Editing a nanobody against a HigB family toxin

The target, a type II toxin-antitoxin HigB family toxin from Rhodospirillales: MRLLGTGVLTALIEREEKNNIRQGEALRGALKTWRLIVRTSMWKKTTEVQAQFGTADHVGNNRMVFNVCGNKYRLVVLFNYIVPVARVRFAGTHSEYDKIDAKTI

The starting nanobody: QVQLQESGGGLVQPGGSLRLSCAASGDTFDRILEGWYRQSPGKQRELVATILKAFGTGHVYSVKGRFTISRENAKNAWYLQMNSLKPEDTGVYYCHALYLNEEQSWGQGTQVTVSS

Co-folded model of the target and the binder:
Amino acid sequence: MRLLGTGVLTALIEREEKNNIRQGEALRGALKTWRLIVRTSMWKKTTEVQAQFGTADHVGNNRMVFNVCGNKYRLVVLFNYIVPVARVRFAGTHSEYDKIDAKTI
Amino acid sequence: QVQLQESGGGLVQPGGSLRLSCAASGDTFDRILEGWYRQSPGKQRELVATILKAFGTGHVYSVKGRFTISRENAKNAWYLQMNSLKPEDTGVYYCHALYLNEEQSWGQGTQVTVSS
Repeated sequence: MRLLGTGVLTALIEREEKNNIRQGEALRGALKTWRLIVRTSMWKKTTEVQAQFGTADHVGNNRMVFNVCGNKYRLVVLFNYIVPVARVRFAGTHSEYDKIDAKTI
Repeated sequence: QVQLQESGGGLVQPGGSLRLSCAASGDTFDRILEGWYRQSPGKQRELVATILKAFGTGHVYSVKGRFTISRENAKNAWYLQMNSLKPEDTGVYYCHALYLNEEQSWGQGTQVTVSS
């Protein structure tokens, strides 16, 4: 799928590396893998995403939530399966995720 | 050049078990995804199970609880343990890998037939 809105991923990585270099490097590696899987995948529907990412959840409005580095980080991603495109709407810690509306961000 | 070789397919009765193996050779980059796909006659190839670096495992719902994917890094191999097999599990099973350099590799496929 075409992957858009990745600037928030870069910002999160750089912030986390400044706070804890080991944790930031783990996040950088995990997101490199995540981006590559998205770019090389041709998902046609939500259940195909969930078959590959077993912990991914559909939260409404064509948005899916991904867990990264266990439960430490969340991504909210808007999907259009027809174009196709995946747009990252949010990237943050679990506590930052709790403060947003995943359905509308 | 990466080569993937499947083994362990065959004919089995309903309720039986099979273990598929995929051996990789010639890989020079980190493998970030290992998977198994299947293709039934007249259908598109579908994901069955996957191991993702940093994200764990995933399974298509129809095999959940019956199939288990695993990896053995020392042998450069991954496996699909298939239990409680059903006729609808019949198809050609392909191992798949995605590498850090964006290359994908596929095995040639192994036939699994579940029939009495």

The target site is largely helical, running from Gly29 to Thr40 and taking in Ala51 and Gln52, with Phe53 and Gly54 in a loop and Asn67 and Val68 on a strand. The nanobody meets it with its three binding loops, CDR1 to CDR3, and with framework Leu47. Residues are numbered sequentially along each chain, not by an antibody scheme.

All structures and binding effects here come from a model, and none is an experimental finding. Each mutant is compared with the parent sequence, the best design up to that point. Edits are always in the binder.

1. What does Arg31Ala + Ala54His do, when Arg31 in CDR1 has no steady target contact and Ala54 in CDR2 rests on target Ala30? Prediction: the mutant binds more tightly and becomes the parent sequence. His54 reaches target Thr33 as well as Ala30, while Ala31 stays clear. The larger ring may cover more of the helix, though either edit could be responsible.

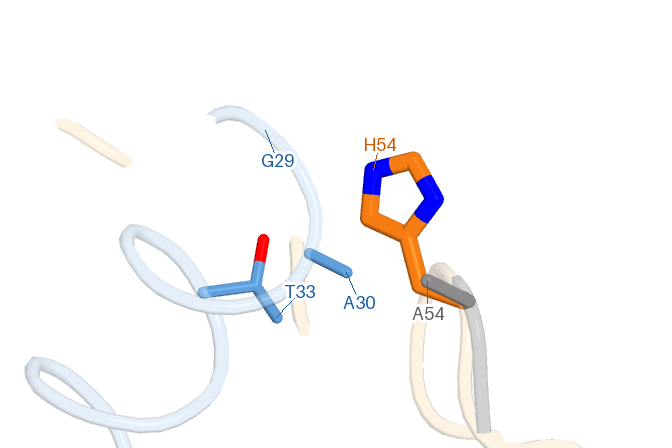
Ala54His beside target Gly29, Ala30 and Thr33, with the old side chain gray, the new one orange and target residues blue. Only one of the repeated predictions is pictured each time, with dashes for its possible hydrogen bonds; the text follows the consensus of the predictions, so the two can differ.

2. How does CDR2 take His54Tyr + Phe55Leu + Gly58Asn? His54 lies on target Ala30 and Thr33, Phe55 nestles among target Ala30, Thr33, Trp34, Phe53 and Val68, and Gly58 grazes target Ala51, Gln52 and Gly54. Prediction: the mutant is far less likely to bind, and the model cannot place it reliably. Leucine may fill that mostly nonpolar pocket less well than a ring, but the edits cannot be separated.

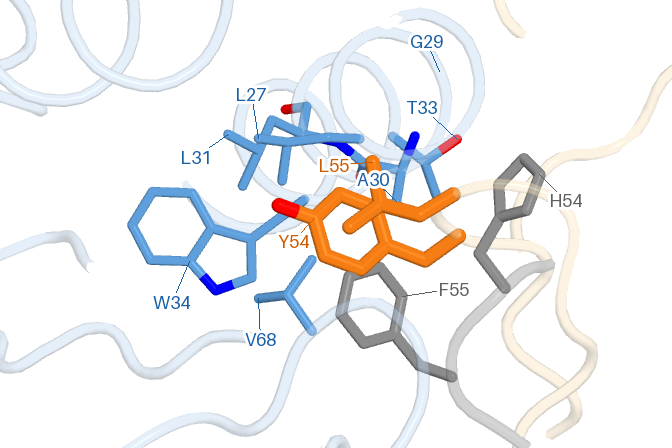
Phe55Leu and His54Tyr, overlaid on the parent's pose, near target Ala30, Thr33, Trp34 and Val68.

3. Binder Leu52 packs against target Ile37, Gln52 and Phe53. In CDR3, Tyr99 brushes target Leu36, and Leu100 brushes target Lys32 and Leu36. What follows from Leu52Arg + Tyr99Ser + Leu100Phe? Prediction: much weaker binding, with no dependable pose. Arginine would bring a charge against two nonpolar side chains, a plausible cost whatever the CDR3 edits add.

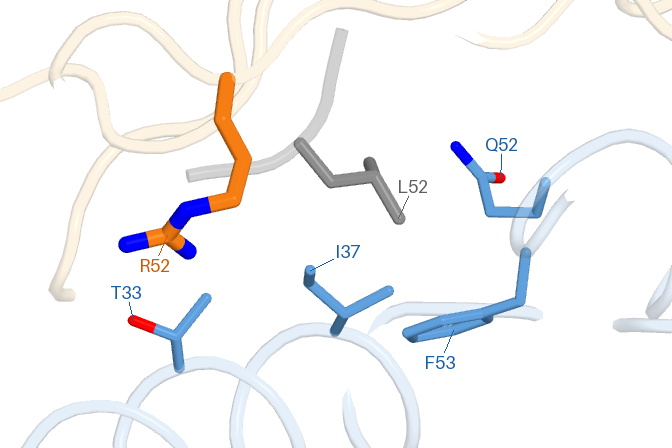
Leu52Arg, overlaid on the parent's pose, with target Thr33, Ile37, Gln52 and Phe53.

4. What about Phe55Leu + Gly58Phe, which takes the ring from the pocket by target Trp34 and puts one where glycine skims target Ala51? Prediction: the mutant is far inferior by the score, and its placement is uncertain. A ring at 58 apparently cannot stand in for one at 55, and it may itself crowd the loop.

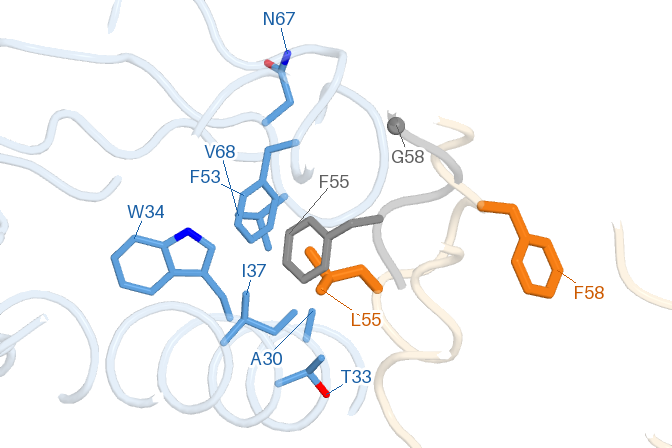
Phe55Leu and Gly58Phe with target Ala30, Trp34, Phe53 and Val68.

5. Suppose Phe55 stays, and the edits are Gly58Leu + Tyr99Asn, at residues that only graze the target near Ala51 and Leu36 respectively? Prediction: binding weakens greatly, and no reliable complex emerges. Such light contacts explain little. Glycine may permit a backbone shape that leucine resists, or the ring at 99 may support CDR3.

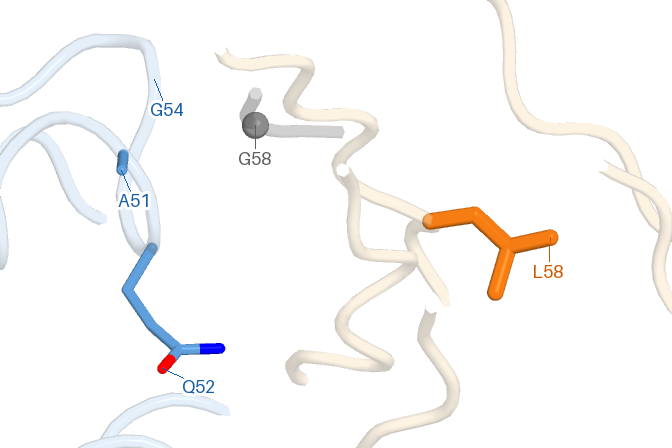
Gly58Leu, overlaid on the parent's pose, with target Ala51, Gln52 and Gly54.

6. Binder Lys53 just reaches target Thr33, and Leu100 sits lightly by target Lys32 and Leu36. How does Lys53Tyr + Leu100Gln fare? Prediction: the mutant is much less likely to bind, and has no convincing pose. Added bulk in CDR2 or lost nonpolar surface in CDR3 could matter, but the old contacts give no clear cause.

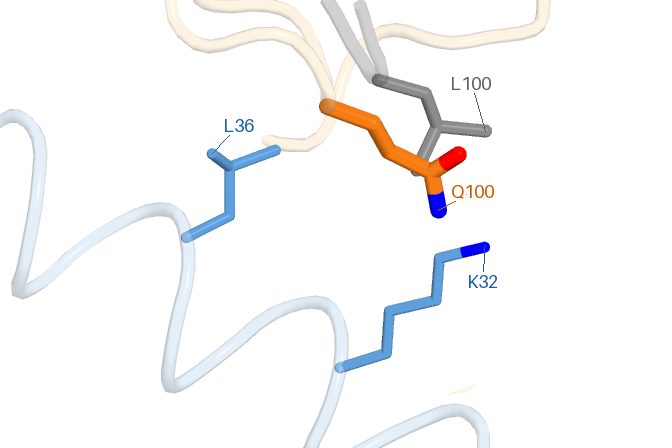
Leu100Gln, overlaid on the parent's pose, with target Lys32 and Leu36.

7. What happens with Lys53His + His59Trp, given that Lys53 skims target Thr33 and the backbone of His59 hydrogen-bonds to the backbone of target Ala51? Prediction: a large loss of binding, with the pose left in doubt. Tryptophan has the same backbone groups, so any harm from it is probably indirect, perhaps through bulk that shifts the loop.

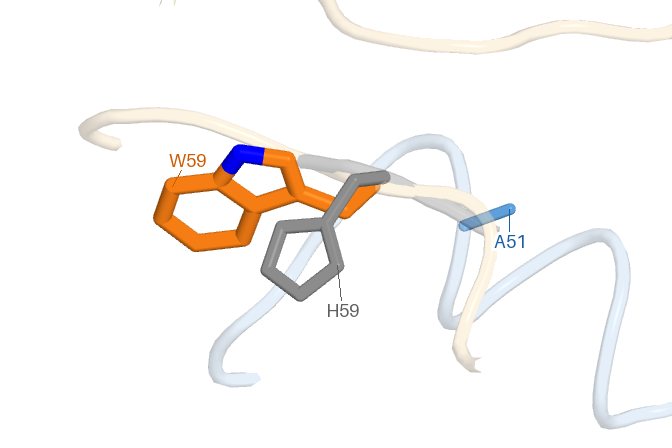
His59Trp with target Ala51.

8. Binder Thr50 packs against target Gln52 and hydrogen-bonds to it, while Phe55 occupies its pocket. What is the effect of Thr50Tyr + Phe55Tyr? Prediction: the mutant binds far more weakly and cannot be positioned with confidence. Tyrosine may be too large at 50, and at 55 its hydroxyl may lack a partner in nonpolar surroundings.

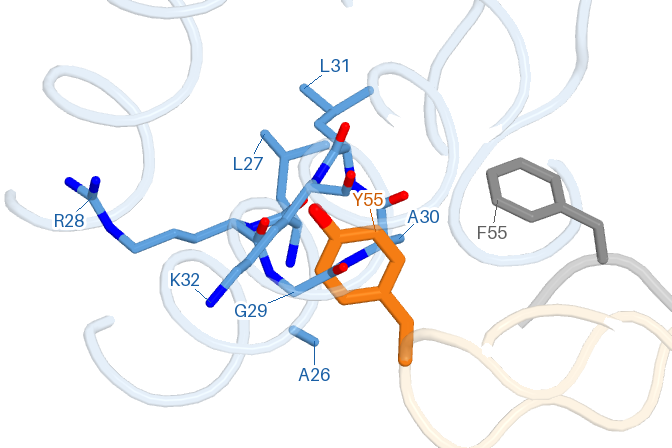
Phe55Tyr, overlaid on the parent's pose, beside target residues Ala26 to Lys32.

9. Where does Ile32Phe + Gly58Pro + Leu100Ile lead? Ile32 in CDR1 rests on target Thr33 and Leu36, whereas Gly58 and Leu100 touch the target only lightly. Prediction: by the score, the mutant is greatly inferior, with no trustworthy pose. Phenylalanine could crowd the helix, and proline restricts the backbone where glycine leaves it free.

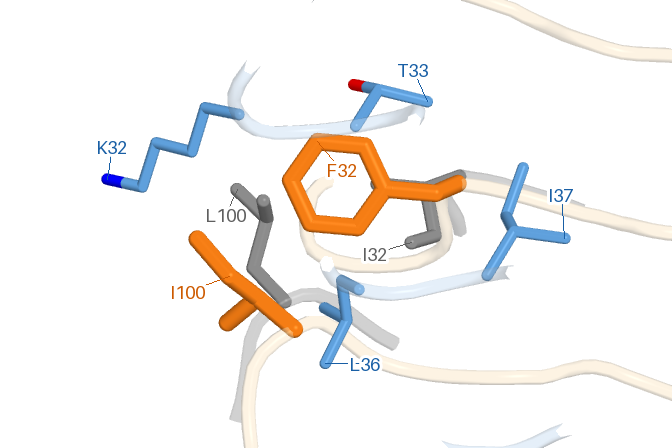
Ile32Phe and Leu100Ile, overlaid on the parent's pose, with target Lys32, Thr33, Leu36 and Ile37.

10. What comes of Ile32Val + Leu52Ile, which shortens the side chain on target Thr33 and Leu36 and reshapes the one on target Ile37, Gln52 and Phe53? Prediction: binding strengthens, and this mutant is the new parent sequence. Val32 keeps Thr33 but no longer packs on Leu36, and Ile52 keeps all of leucine's partners. Both stay nonpolar, so the gain may reflect a subtly better fit.

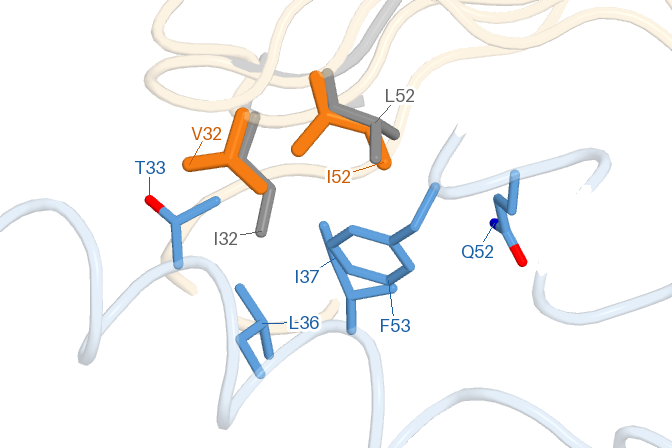
Leu52Ile and Ile32Val with target Thr33, Leu36, Ile37, Gln52 and Phe53.

11. Binder Glu34 has no steady target contact, Lys53 grazes target Thr33, and Tyr99 grazes target Leu36. What does the model make of Glu34Val + Lys53Val + Tyr99Phe? Prediction: the mutant is more likely to bind, and takes over as the parent sequence. The new residues touch the target as little as the old ones, and binder Leu100 no longer packs on target Lys32. Contacts do not explain the gain, which might come from better packing within the nanobody.

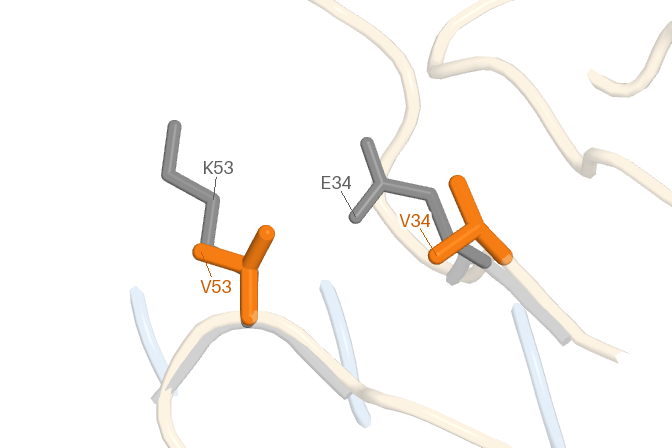
Lys53Val and Glu34Val, with no target residue near enough to draw.

12. Binder Ile52 and, from CDR3, Leu98 both lean on target Ile37. What does Ile52Lys + Leu98Asp bring? Prediction: much weaker binding and no settled pose. Charged groups beside Ile37 would probably shed water without gaining a partner, echoing the mutant with arginine at 52.

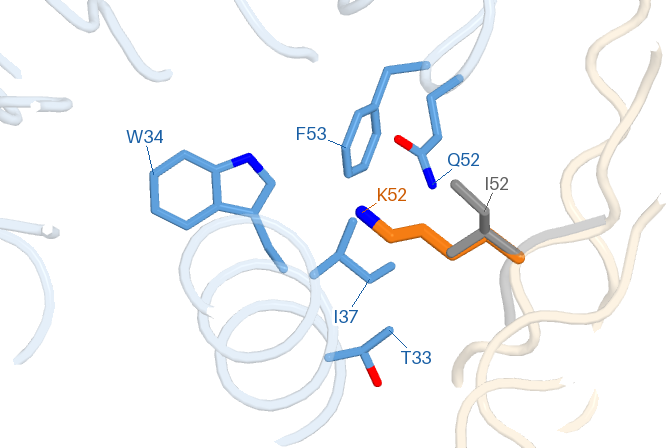
Ile52Lys, overlaid on the parent's pose, with target Trp34, Ile37, Gln52 and Phe53.

13. How about His54Arg + Phe55Ile + Gln104Val? His54 now packs only on target Ala30, Phe55 sits in its pocket, and Gln104 in CDR3 brushes target Thr40. Prediction: this mutant is far less likely to bind, and the model finds no firm placement. Isoleucine may be a poor substitute for the flat ring, although the other edits could contribute.

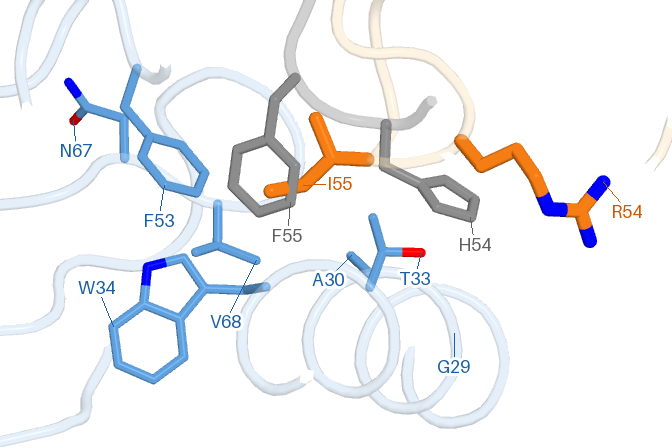
Phe55Ile and His54Arg with target Ala30, Thr33, Trp34, Phe53 and Val68.

14. Binder Val32 now only skims target Thr33 and Leu36, Phe55 fills the pocket, and His59 pairs with the backbone of target Ala51. What results from Val32Thr + Phe55Ala + His59Leu? Prediction: the edits weaken binding severely, leaving no credible pose. Alanine would leave most of the pocket empty, which seems the likeliest cause.

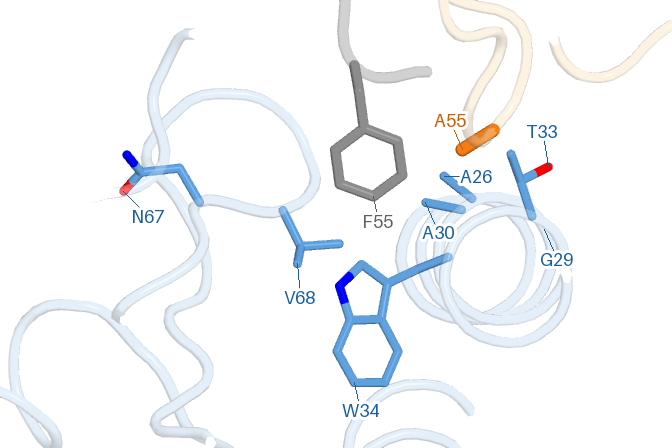
Phe55Ala, overlaid on the parent's pose, with target Ala30, Thr33, Trp34 and Val68.

15. Neither Thr28 nor Ala31 in CDR1 touches the target steadily. What should we expect of Thr28Ile + Ala31Leu? Prediction: the mutant is far inferior by the score. Both new side chains stay off the target, while binder Val32 gains packing on target Ile37. That hints at a shifted CDR1, but the contacts do not account for the loss.

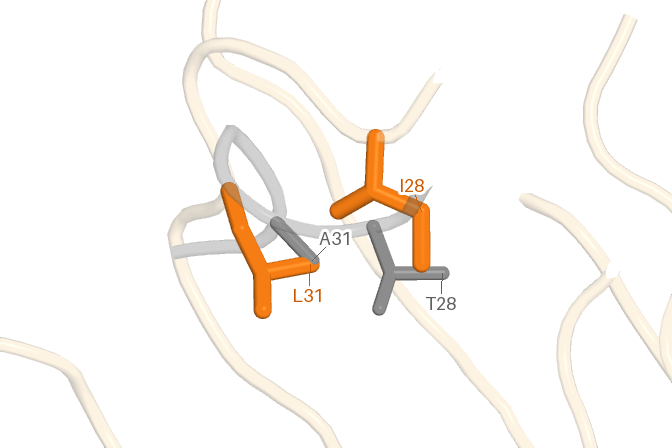
Thr28Ile and Ala31Leu, with no target residue near enough to draw.

16. What of Ile52Leu + His54Asn, which restores the original residue against target Ile37, Gln52 and Phe53 and replaces the ring on target Ala30? Prediction: binding is much weaker, and the pose is unreliable. Leucine serves at 52 in earlier parents, so suspicion falls on the polar asparagine or on the pairing. Ring loss alone is a doubtful explanation, since the starting design has alanine at 54.

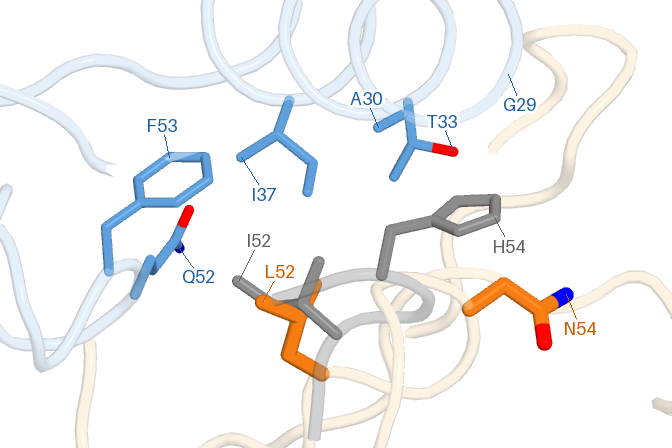
Ile52Leu and His54Asn with target Ala30, Thr33, Ile37, Gln52 and Phe53.

17. Binder Thr50 packs on target Gln52, and Leu98 on target Ile37. How does Thr50Ser + Leu98Thr compare? Prediction: binding is about unchanged, and the parent sequence stays. Ser50 only grazes Gln52, Thr98 brushes target Leu36 and Thr40, and binder Phe55 loses its packing on target Thr33. Small, uncharged residues thus seem acceptable at 50 and 98, despite the thinner contacts.

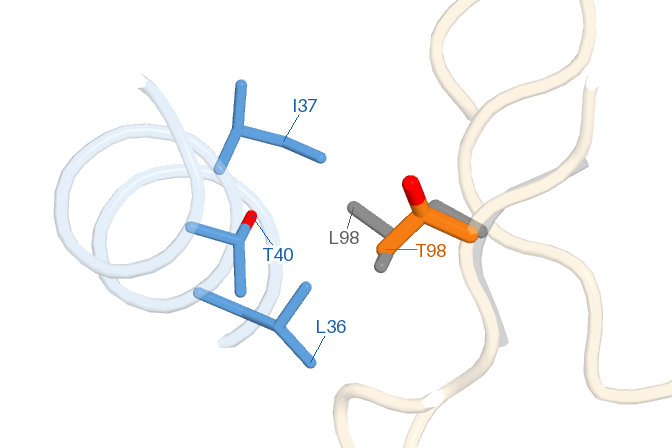
Leu98Thr with target Leu36, Ile37 and Thr40.

The best design is mutant 11, carrying Arg31Ala + Ile32Val + Glu34Val + Leu52Ile + Lys53Val + Ala54His + Tyr99Phe. It has a confidently modelled interface and is predicted to bind far more tightly than the start.

Its sequence: QVQLQESGGGLVQPGGSLRLSCAASGDTFDAVLVGWYRQSPGKQRELVATIIVHFGTGHVYSVKGRFTISRENAKNAWYLQMNSLKPEDTGVYYCHALFLNEEQSWGQGTQVTVSS

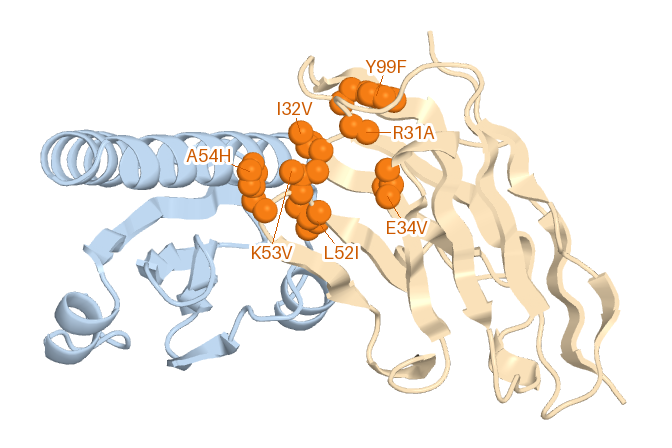
The whole final complex, with the target pale blue, the binder pale orange and side chains that differ from the start as orange spheres.

What does this target want from a binder? The predictions favor an interface centered on CDR2. Phe55 fills the pocket of target Ala30, Thr33, Trp34, Phe53 and Val68, and every mutant that replaces it fares far worse, though always with other edits present. Position 52 suits an aliphatic residue such as isoleucine against target Ile37, Gln52 and Phe53. His54 covers target Ala30, and the backbone of His59 pairs with target Ala51.

Around this core, binder Leu33 and Leu98 meet target Ile37, binder Leu47 and Thr50 meet target Gln52, and binder Glu102 rests on target Leu36 and forms a salt bridge with target Arg39. Leu33, Leu47 and Glu102 are never edited, so their importance is inferred from contacts alone.

The predictions favor keeping Gly58, compact residues at binder positions 32 and 50, and a ring at 99. They argue against charges beside target Ile37, bulkier residues at 59, and large nonpolar additions at 28 and 31, with the caution that each of these lessons comes from edits made in combination.